# A minibinder on the helical face of a RinA family activator

The binder covered a long helical face of a RinA family phage transcriptional activator from Succiniclasticum, possibly one domain of the full protein. A hydrophobic strip ran along this face, with an acidic patch on one side and a basic patch at one end. Every structure and outcome here was predicted computationally, and none was tested experimentally.

Target sequence: MGAVELLKQAYYIDVRIDNKLEQMEALNALATKATTTFGNEPVSGTRDVHKREETICKIVDLQNEINADIDSLVDLKRELRKTIESIPNVDYRTVLELRYLNFRKWEEIAVTMGYRLRNVHYIHDKAIEYLDGEKE

Starting binder, 81 residues: MSEVIEKFAKAYEYIKEVAEEVAKTNGELAEDLRTILRLADRLLLRYVKSYEENGGDPMFYLLAPVLIYVADKIVSYLRSR

Co-folded model of the target and the binder:
């Protein structure tokens, strides 16, 4: 696995957590809405009970998945920090830290470092080249 | 119910403050805690929006795993001292 793919794994986990949080919110809203509708009508049959139970199970599953993803994210970021800290060039470290540990957008990185966006991408490419050469 | 959730959110804020103070003395722990607290802040933001829009506390259960994880990291740090 190349350096870019390894560095991206932390971001992928972070996005996955956010997506699961969004899914959990949607499922929770559905469970609440179904209960409200149910209370305004005659008691419905077994189908509605099973659907509500199924929704709650999905919420619990997502909670467990999010917890596991948090563990993975913390561990992975620790490993990435060690890798980035081994880089002697300050600009290389700064770009990689802002991008892959702090999940900043390229435009934000450019503003923070006082560089043009094109120069940030150049520094990033050089930092990746350094890491790919070091993995030998 | 609202009072219980308000107290839980307050306790979360105190744990966050303790984590920030501990982070001042340990840079590696600071990065771990920063990761977790960024996620916790997203959970808190979603909780506030849900409370304002729906008047309920549907996201309360999402904060507990994060608070436990933060507490575990803080305890681990204190034990390693």
């Amino acid at each position: 696995m190349g350096a870019v793919e390894l560095l991206k794994q932390a971001y992928y986990i972070d996005v996955r957590i956010d997506n699961k949080l969004e899914q959990m919110e949607a499922l929770n809203a559905l469970a609440t809405k179904a209960t409200t509708t149910f209370g305004n009508e005659p008691v419905s049959g077994t189908r509605d009970v099973h659907k509500r139970e199924e929704t709650i199970c999905k919420i619990v599953d997502l909670q467990n998945e999010i917890n596991a993803d948090i563990d993975s994210l913390v561990d992975l970021k620790r490993e990435l920090r060690k890798t980035i800290e081994s880089i002697p060039n300050v600009d290389y470290r700064t770009v990689l830290e802002l991008r892959y540990l702090n999940f900043r957008k390229w435009e934000e990185i450019a503003v923070t470092m006082g560089y043009r966006l094109r120069n940030v991408h150049y520094i990033h490419d050089k930092a990746i080249e350094y890491l790919d050469g070091e993995k030998e | 119910m609202s009072e219980v959730i308000e107290k839980f959110a307050k306790a979360y804020e105190y744990i966050k403050e303790v984590a920030e103070e501990v982070a001042k003395t340990n840079g590696e722990l600071a990065e771990d805690l920063r990761t977790i607290l960024r996620l916790a802040d997203r959970l808190l933001l979603r909780y506030v929006k849900s409370y304002e829009e729906n008047g309920g506390d549907p996201m309360f259960y999402l904060l507990a795993p994060v608070l436990i994880y933060v507490a575990d990291k803080i305890v681990s740090y204190l034990r390693s001292r």

Binder helix 2 initially laid T35, I36, L39 and L43 along the strip, which included target I17, L21, I70, L73 and V74. Binder R42 and R46 faced target D14, D18 and E25, while binder E28 and D32 met target R78. Helix 3 lay alongside.

## Helix 3 and the charged patches

The first variant, R42Y/Y69R/K73E, ranked worse than the start and had no reliable pose. Binder R42 had formed salt bridges with target D14 and D18, which a neutral tyrosine could not replace. Binder Y69 had packed on target I70 and hydrogen-bonded to D71, so either loss may have mattered.

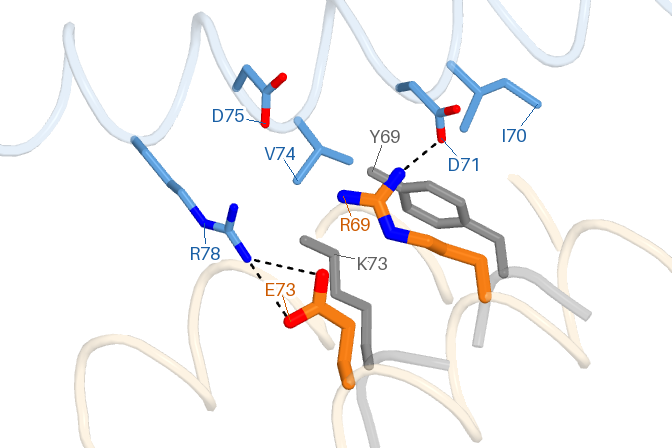
Y69R and K73E near target I70, D71 and V74, with old side chains gray, new ones orange and target residues blue. Dashes in these pictures mark polar contacts in a single prediction; the description keeps to bonds found in a majority of the models.

G56E/P65E/V66L came out ahead in the prediction and became the best design so far. None of the new residues touched the target steadily, though removing a proline may have stabilized helix 3. Binder L39, L43 and Y47 gained packing on target L73, I66 and M24, respectively, while binder T35 lost target L73 and K77, and L39 lost I17.

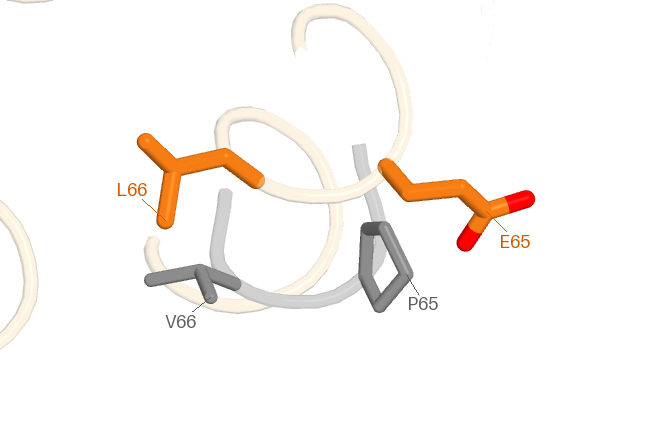
P65E and V66L, with the old binder laid onto the new pose and no target residue near enough to draw.

With R42K/S50E, predicted binding was far weaker. Lysine kept the charge but lacked the broad guanidinium group with which binder R42 could span target D14 and D18. Binder S50 had hydrogen-bonded to target N28, where glutamate would also bring a negative charge near target E25.

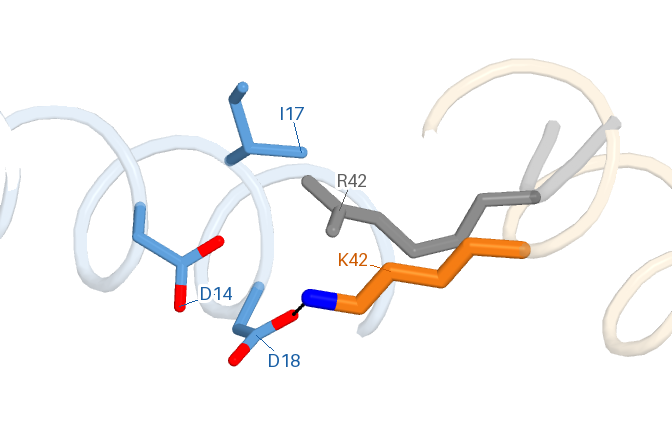
R42K beside target D14, I17 and D18.

D32F/Y69S/Y77M ranked far worse. Phenylalanine could not keep binder D32's salt bridge to target R78, and serine was probably too short to reproduce Y69's contacts with target N67, I70 and D71. Binder Y77 had made no steady contact.

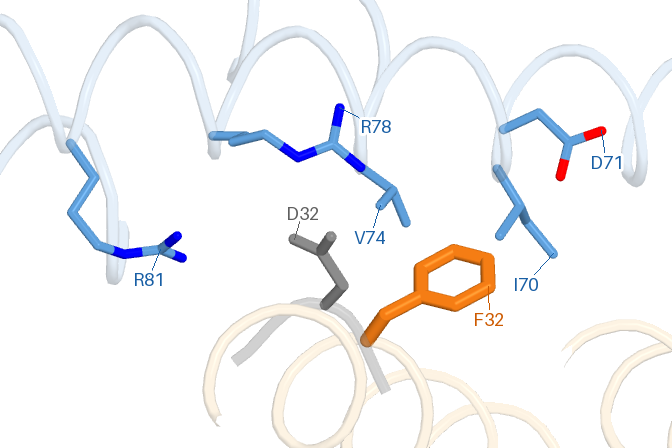
D32F, laid onto the earlier pose, near target V74, R78 and R81.

## Along helix 2

The predicted effect of E31G/Y47N/G55R was strongly negative. Binder Y47 had packed on target M24 and hydrogen-bonded to Q63, a reach asparagine probably lacked. Glycine also removed binder E31's packing on target R81 and may have loosened the helix.

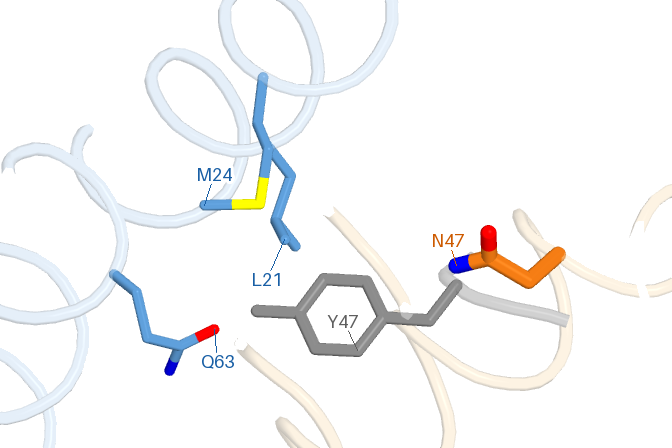
Y47N, laid onto the earlier pose, near target L21, M24 and Q63.

L39K/D57R fell far behind in the prediction, with no dependable placement. Binder L39 had rested on target I70 and L73, where a charge might be costly to bury. Binder D57 had grazed target R52, so arginine there risked repulsion.

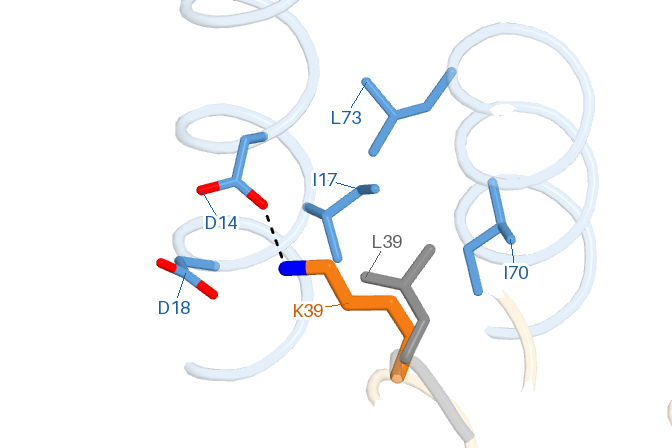
L39K among target D14, I17, I70 and L73.

D32H/T35V/R46I was predicted to be very harmful. It removed the charges behind two salt bridges, from binder D32 to target R78 and from binder R46 to target E25. Valine resembled T35 in shape and might have kept its packing on target V74, but was not tested alone.

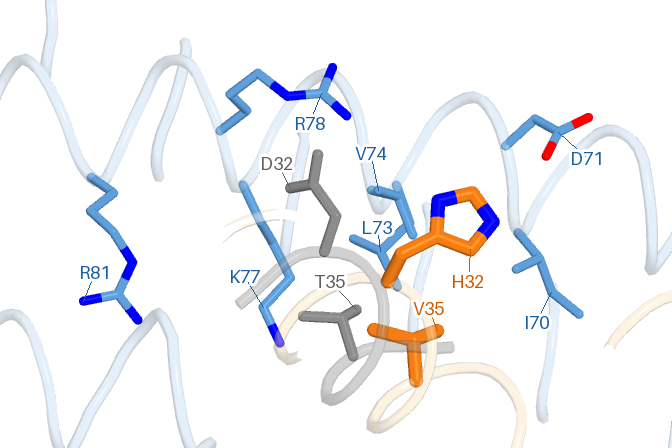
D32H and T35V near target V74, K77 and R78.

E31L/L39R/N54S also ranked far worse. Arginine put a bulky, charged group where binder L39 had met target I70 and L73. Binder E31's contact with target R81 and N54's with A29 and T32 were at stake too, leaving the cause uncertain.

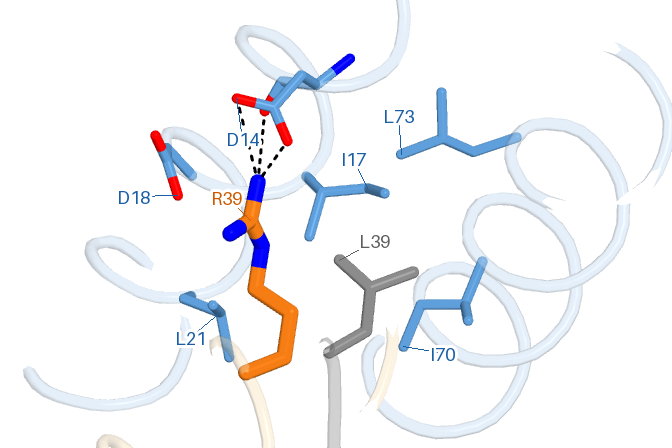
L39R near target D14, D18, I70 and L73.

## Position 62 and the loop before helix 3

N54T/D57E/L62A was predicted to be harmless but no improvement, and was not kept. Binder L62 had packed on target M24, I59 and Q63. In a shifted pose, A62 instead touched target L21 and made a backbone hydrogen bond to E25, while T54 and E57 had no steady partners. Binder L39 traded target I70 and L73 for I17, so gains and losses may have balanced.

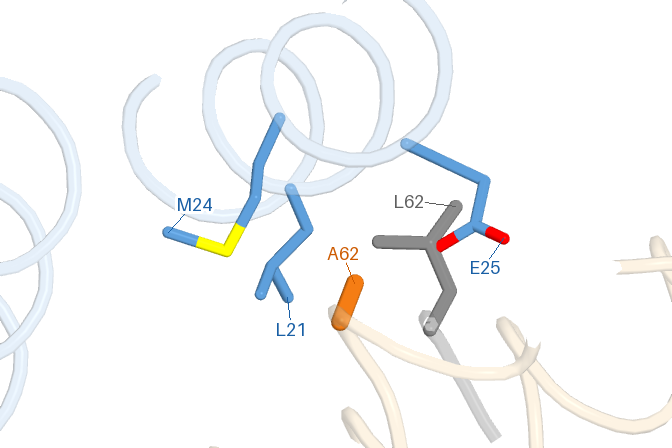
L62A near target L21, M24 and E25, with the old binder laid onto the new pose.

Predicted binding weakened sharply with D32N/E56R/L62F. Asparagine preserved binder D32's size but not its charge pairing with target R78. Phenylalanine at binder position 62 may also have crowded target M24, I59 and Q63.

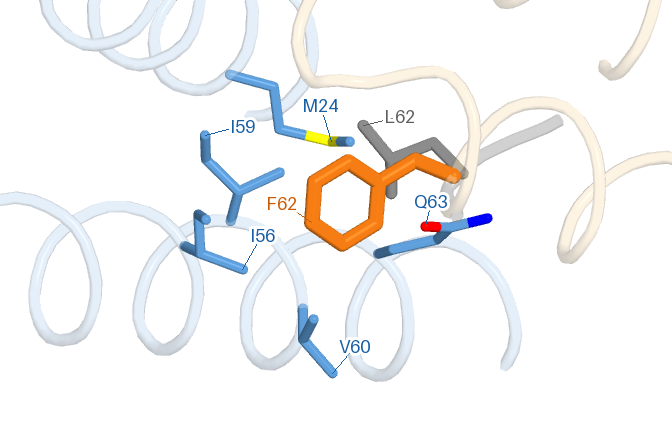
L62F facing target M24, I59 and Q63.

I15V/E56S came out far behind in the prediction. Neither binder residue had touched the target steadily, so the contacts did not explain this result.

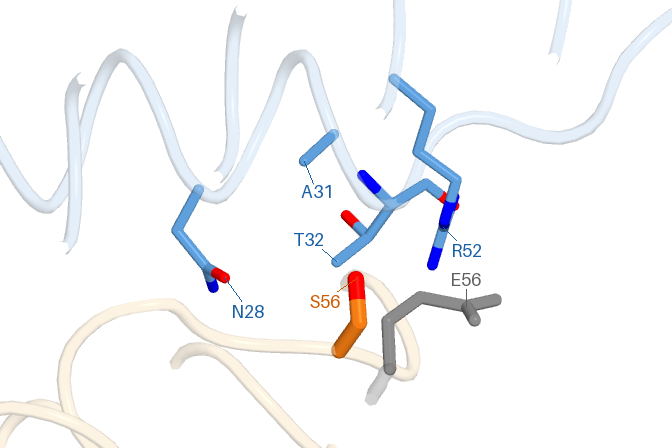
E56S, laid onto the earlier pose, near target N28, A31, T32 and R52.

## The hydrophobic strip and its polar borders

L43A/R46N ranked far worse, and the binder found no convincing position. Binder L43 had covered target L21 and I66, while R46 had packed on L21 and paired with E25. Shortening both probably exposed this part of the strip, besides removing the salt bridge.

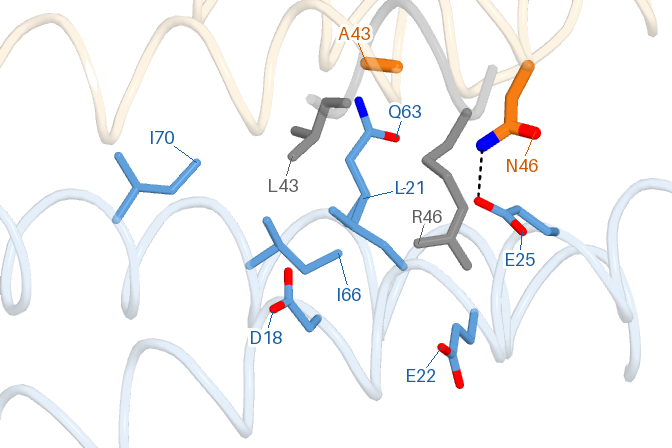
L43A and R46N near target L21, E25 and I66.

For Y47A/K73R, the predicted effect was negative. Alanine removed the binder ring that had packed on target M24 and hydrogen-bonded to Q63. Arginine could in principle have kept binder K73's salt bridge to target D71, making the tyrosine the likelier loss.

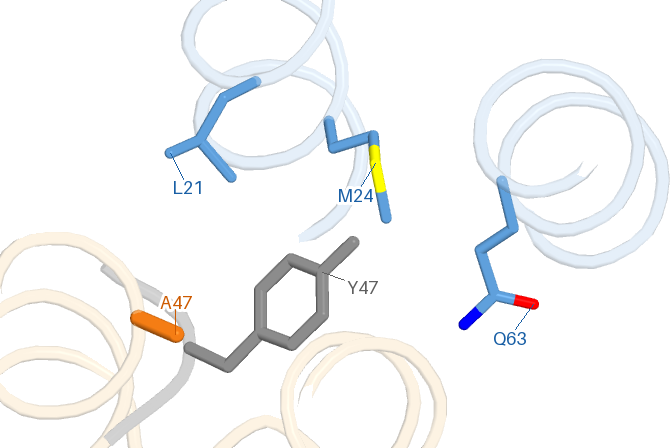
Y47A opposite target L21, M24 and Q63.

L39D/R46W/Y77N was predicted to be very harmful. Aspartate placed a negative charge against target I70 and L73, close to acidic D14. Tryptophan might have covered target L21 as binder R46 had, but could not form its salt bridge with E25.

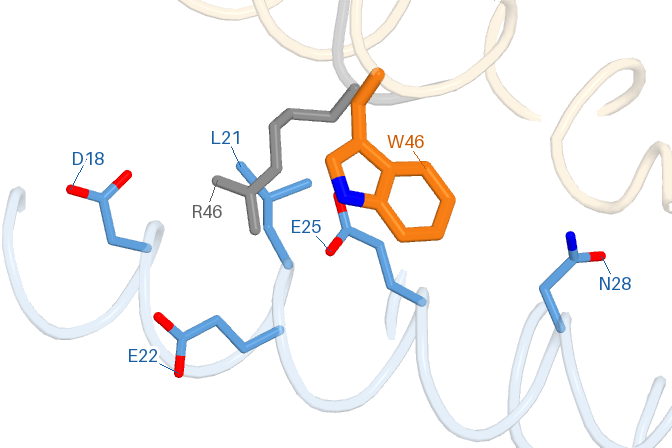
R46W, laid onto the earlier pose, near target D18, L21 and E25.

E28R/D32V/L62I ranked far worse. Binder E28 and D32 had both contacted target R78, and swapping these acids for arginine and valine probably turned attraction into repulsion. Branched isoleucine may also have fitted differently from binder L62 against target M24, I59 and Q63.

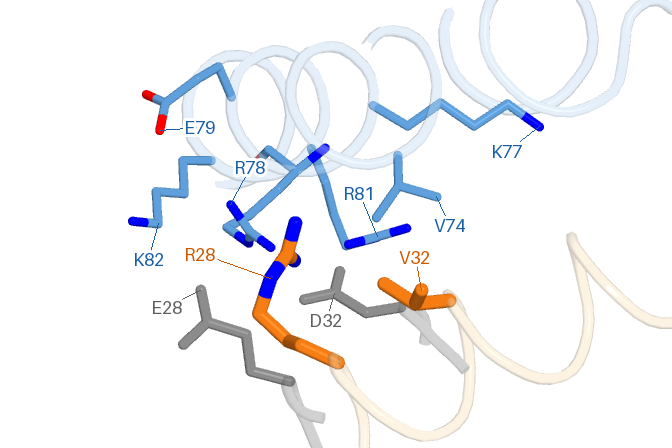
E28R and D32V, laid onto the earlier pose, near target V74, R78 and R81.

With L39Q/L62A, predicted binding was far stronger, and this became the best design so far. Binder Q39 kept the packing on target I70 and L73, its uncharged amide plausibly suiting the strip's polar border. A62 only brushed leucine's former partners, perhaps letting the helices settle: binder T35 regained target L73 and K77, and R42 packed on I17. L62A had earlier appeared in a neutral variant, but neither mutation was tested alone.

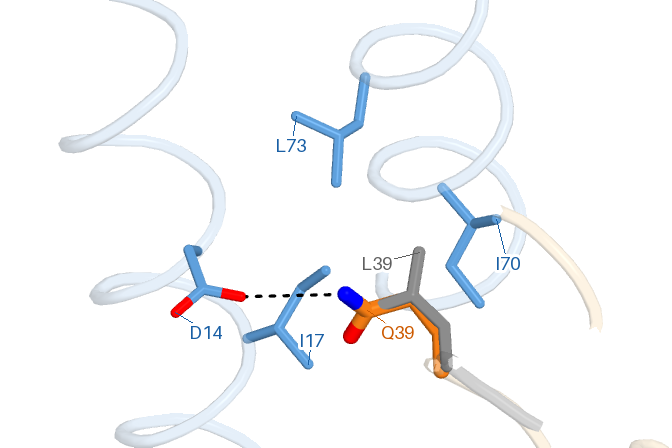
L39Q among target D14, I17, I70 and L73.

L37I/R42K/S50E came out far behind that design in the prediction. Binder R42 had now been hydrogen-bonding to the backbone of target D14 as well as bridging D14 and D18, a network lysine would struggle to match. S50E again accompanied R42K, so their effects remained inseparable.

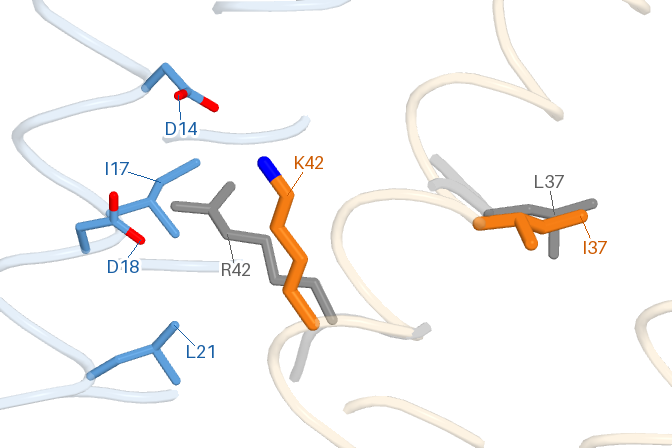
R42K and L37I, laid onto the earlier pose, with target D14, I17, D18 and L21.

## The start of helix 3

The predicted effect of G27P/D57E/Y61R was strongly negative. Binder Y61 had packed on target I56, a hydrophobic partner probably less suited to arginine. Binder G27 and D57 had no steady contacts, though proline may have strained the loop at position 27.

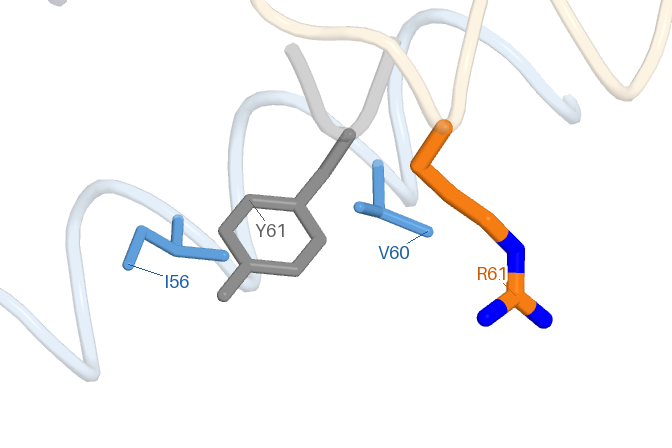
Y61R, laid onto the earlier pose, beside target I56 and V60.

N54T/D57E/P58A ranked better and was kept. Where binder N54 had only skimmed the surface, T54 hydrogen-bonded to target N28 and packed on T32. A58 touched target I56 more lightly than proline had, E57 stayed free, and binder R42 lost its packing on target I17. Binder E56 gained packing on target N28 and A31 and a salt bridge to R52, suggesting that the loop had reseated.

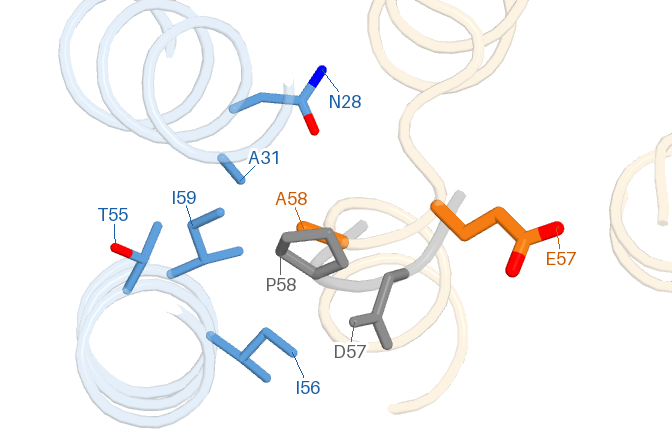
P58A and D57E near target N28, A31, I56 and I59.

## The complete interface

That variant was the best overall and ranked far better than the start, with a confidently predicted interface. It carried L39Q/N54T/G56E/D57E/P58A/L62A/P65E/V66L, and in its model binder Q39 hydrogen-bonded to target D14.

Final binder: MSEVIEKFAKAYEYIKEVAEEVAKTNGELAEDLRTILRQADRLLLRYVKSYEETGEEAMFYALAELLIYVADKIVSYLRSR

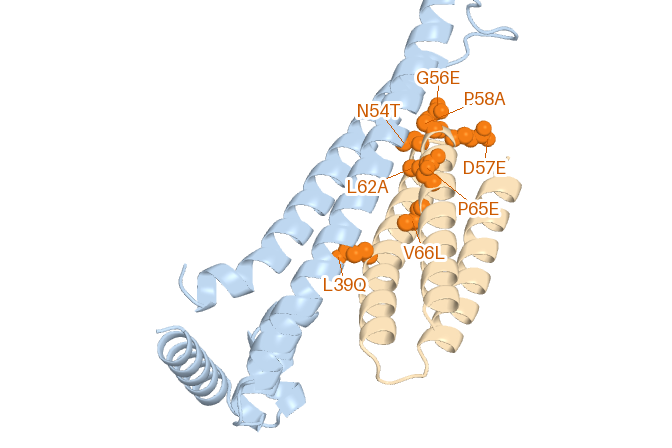
The final complex, with the target pale blue, the binder pale orange and mutated side chains as orange spheres.

The predictions favored covering the hydrophobic strip with binder T35, I36 and L43, and placing uncharged glutamine at position 39, between target I70, L73 and D14. Around this core they favored matching charges: binder R42 and R46 toward target D14, D18 and E25, acids at 28 and 32 toward target R78, E56 toward target R52, and K73 toward target D71.

Tyrosines at binder positions 47 and 69 combined packing with hydrogen bonds to target Q63 and D71, and Y61 covered target I56. The best model also had a small residue at binder position 62, threonine at 54 and no proline at 58 or 65.

The predictions disfavored variants that put a charge at binder position 39, replaced R42, R46 or D32, shortened L43, Y47 or Y69, or enlarged position 62. Because every variant combined mutations, these single-position preferences remained inferences.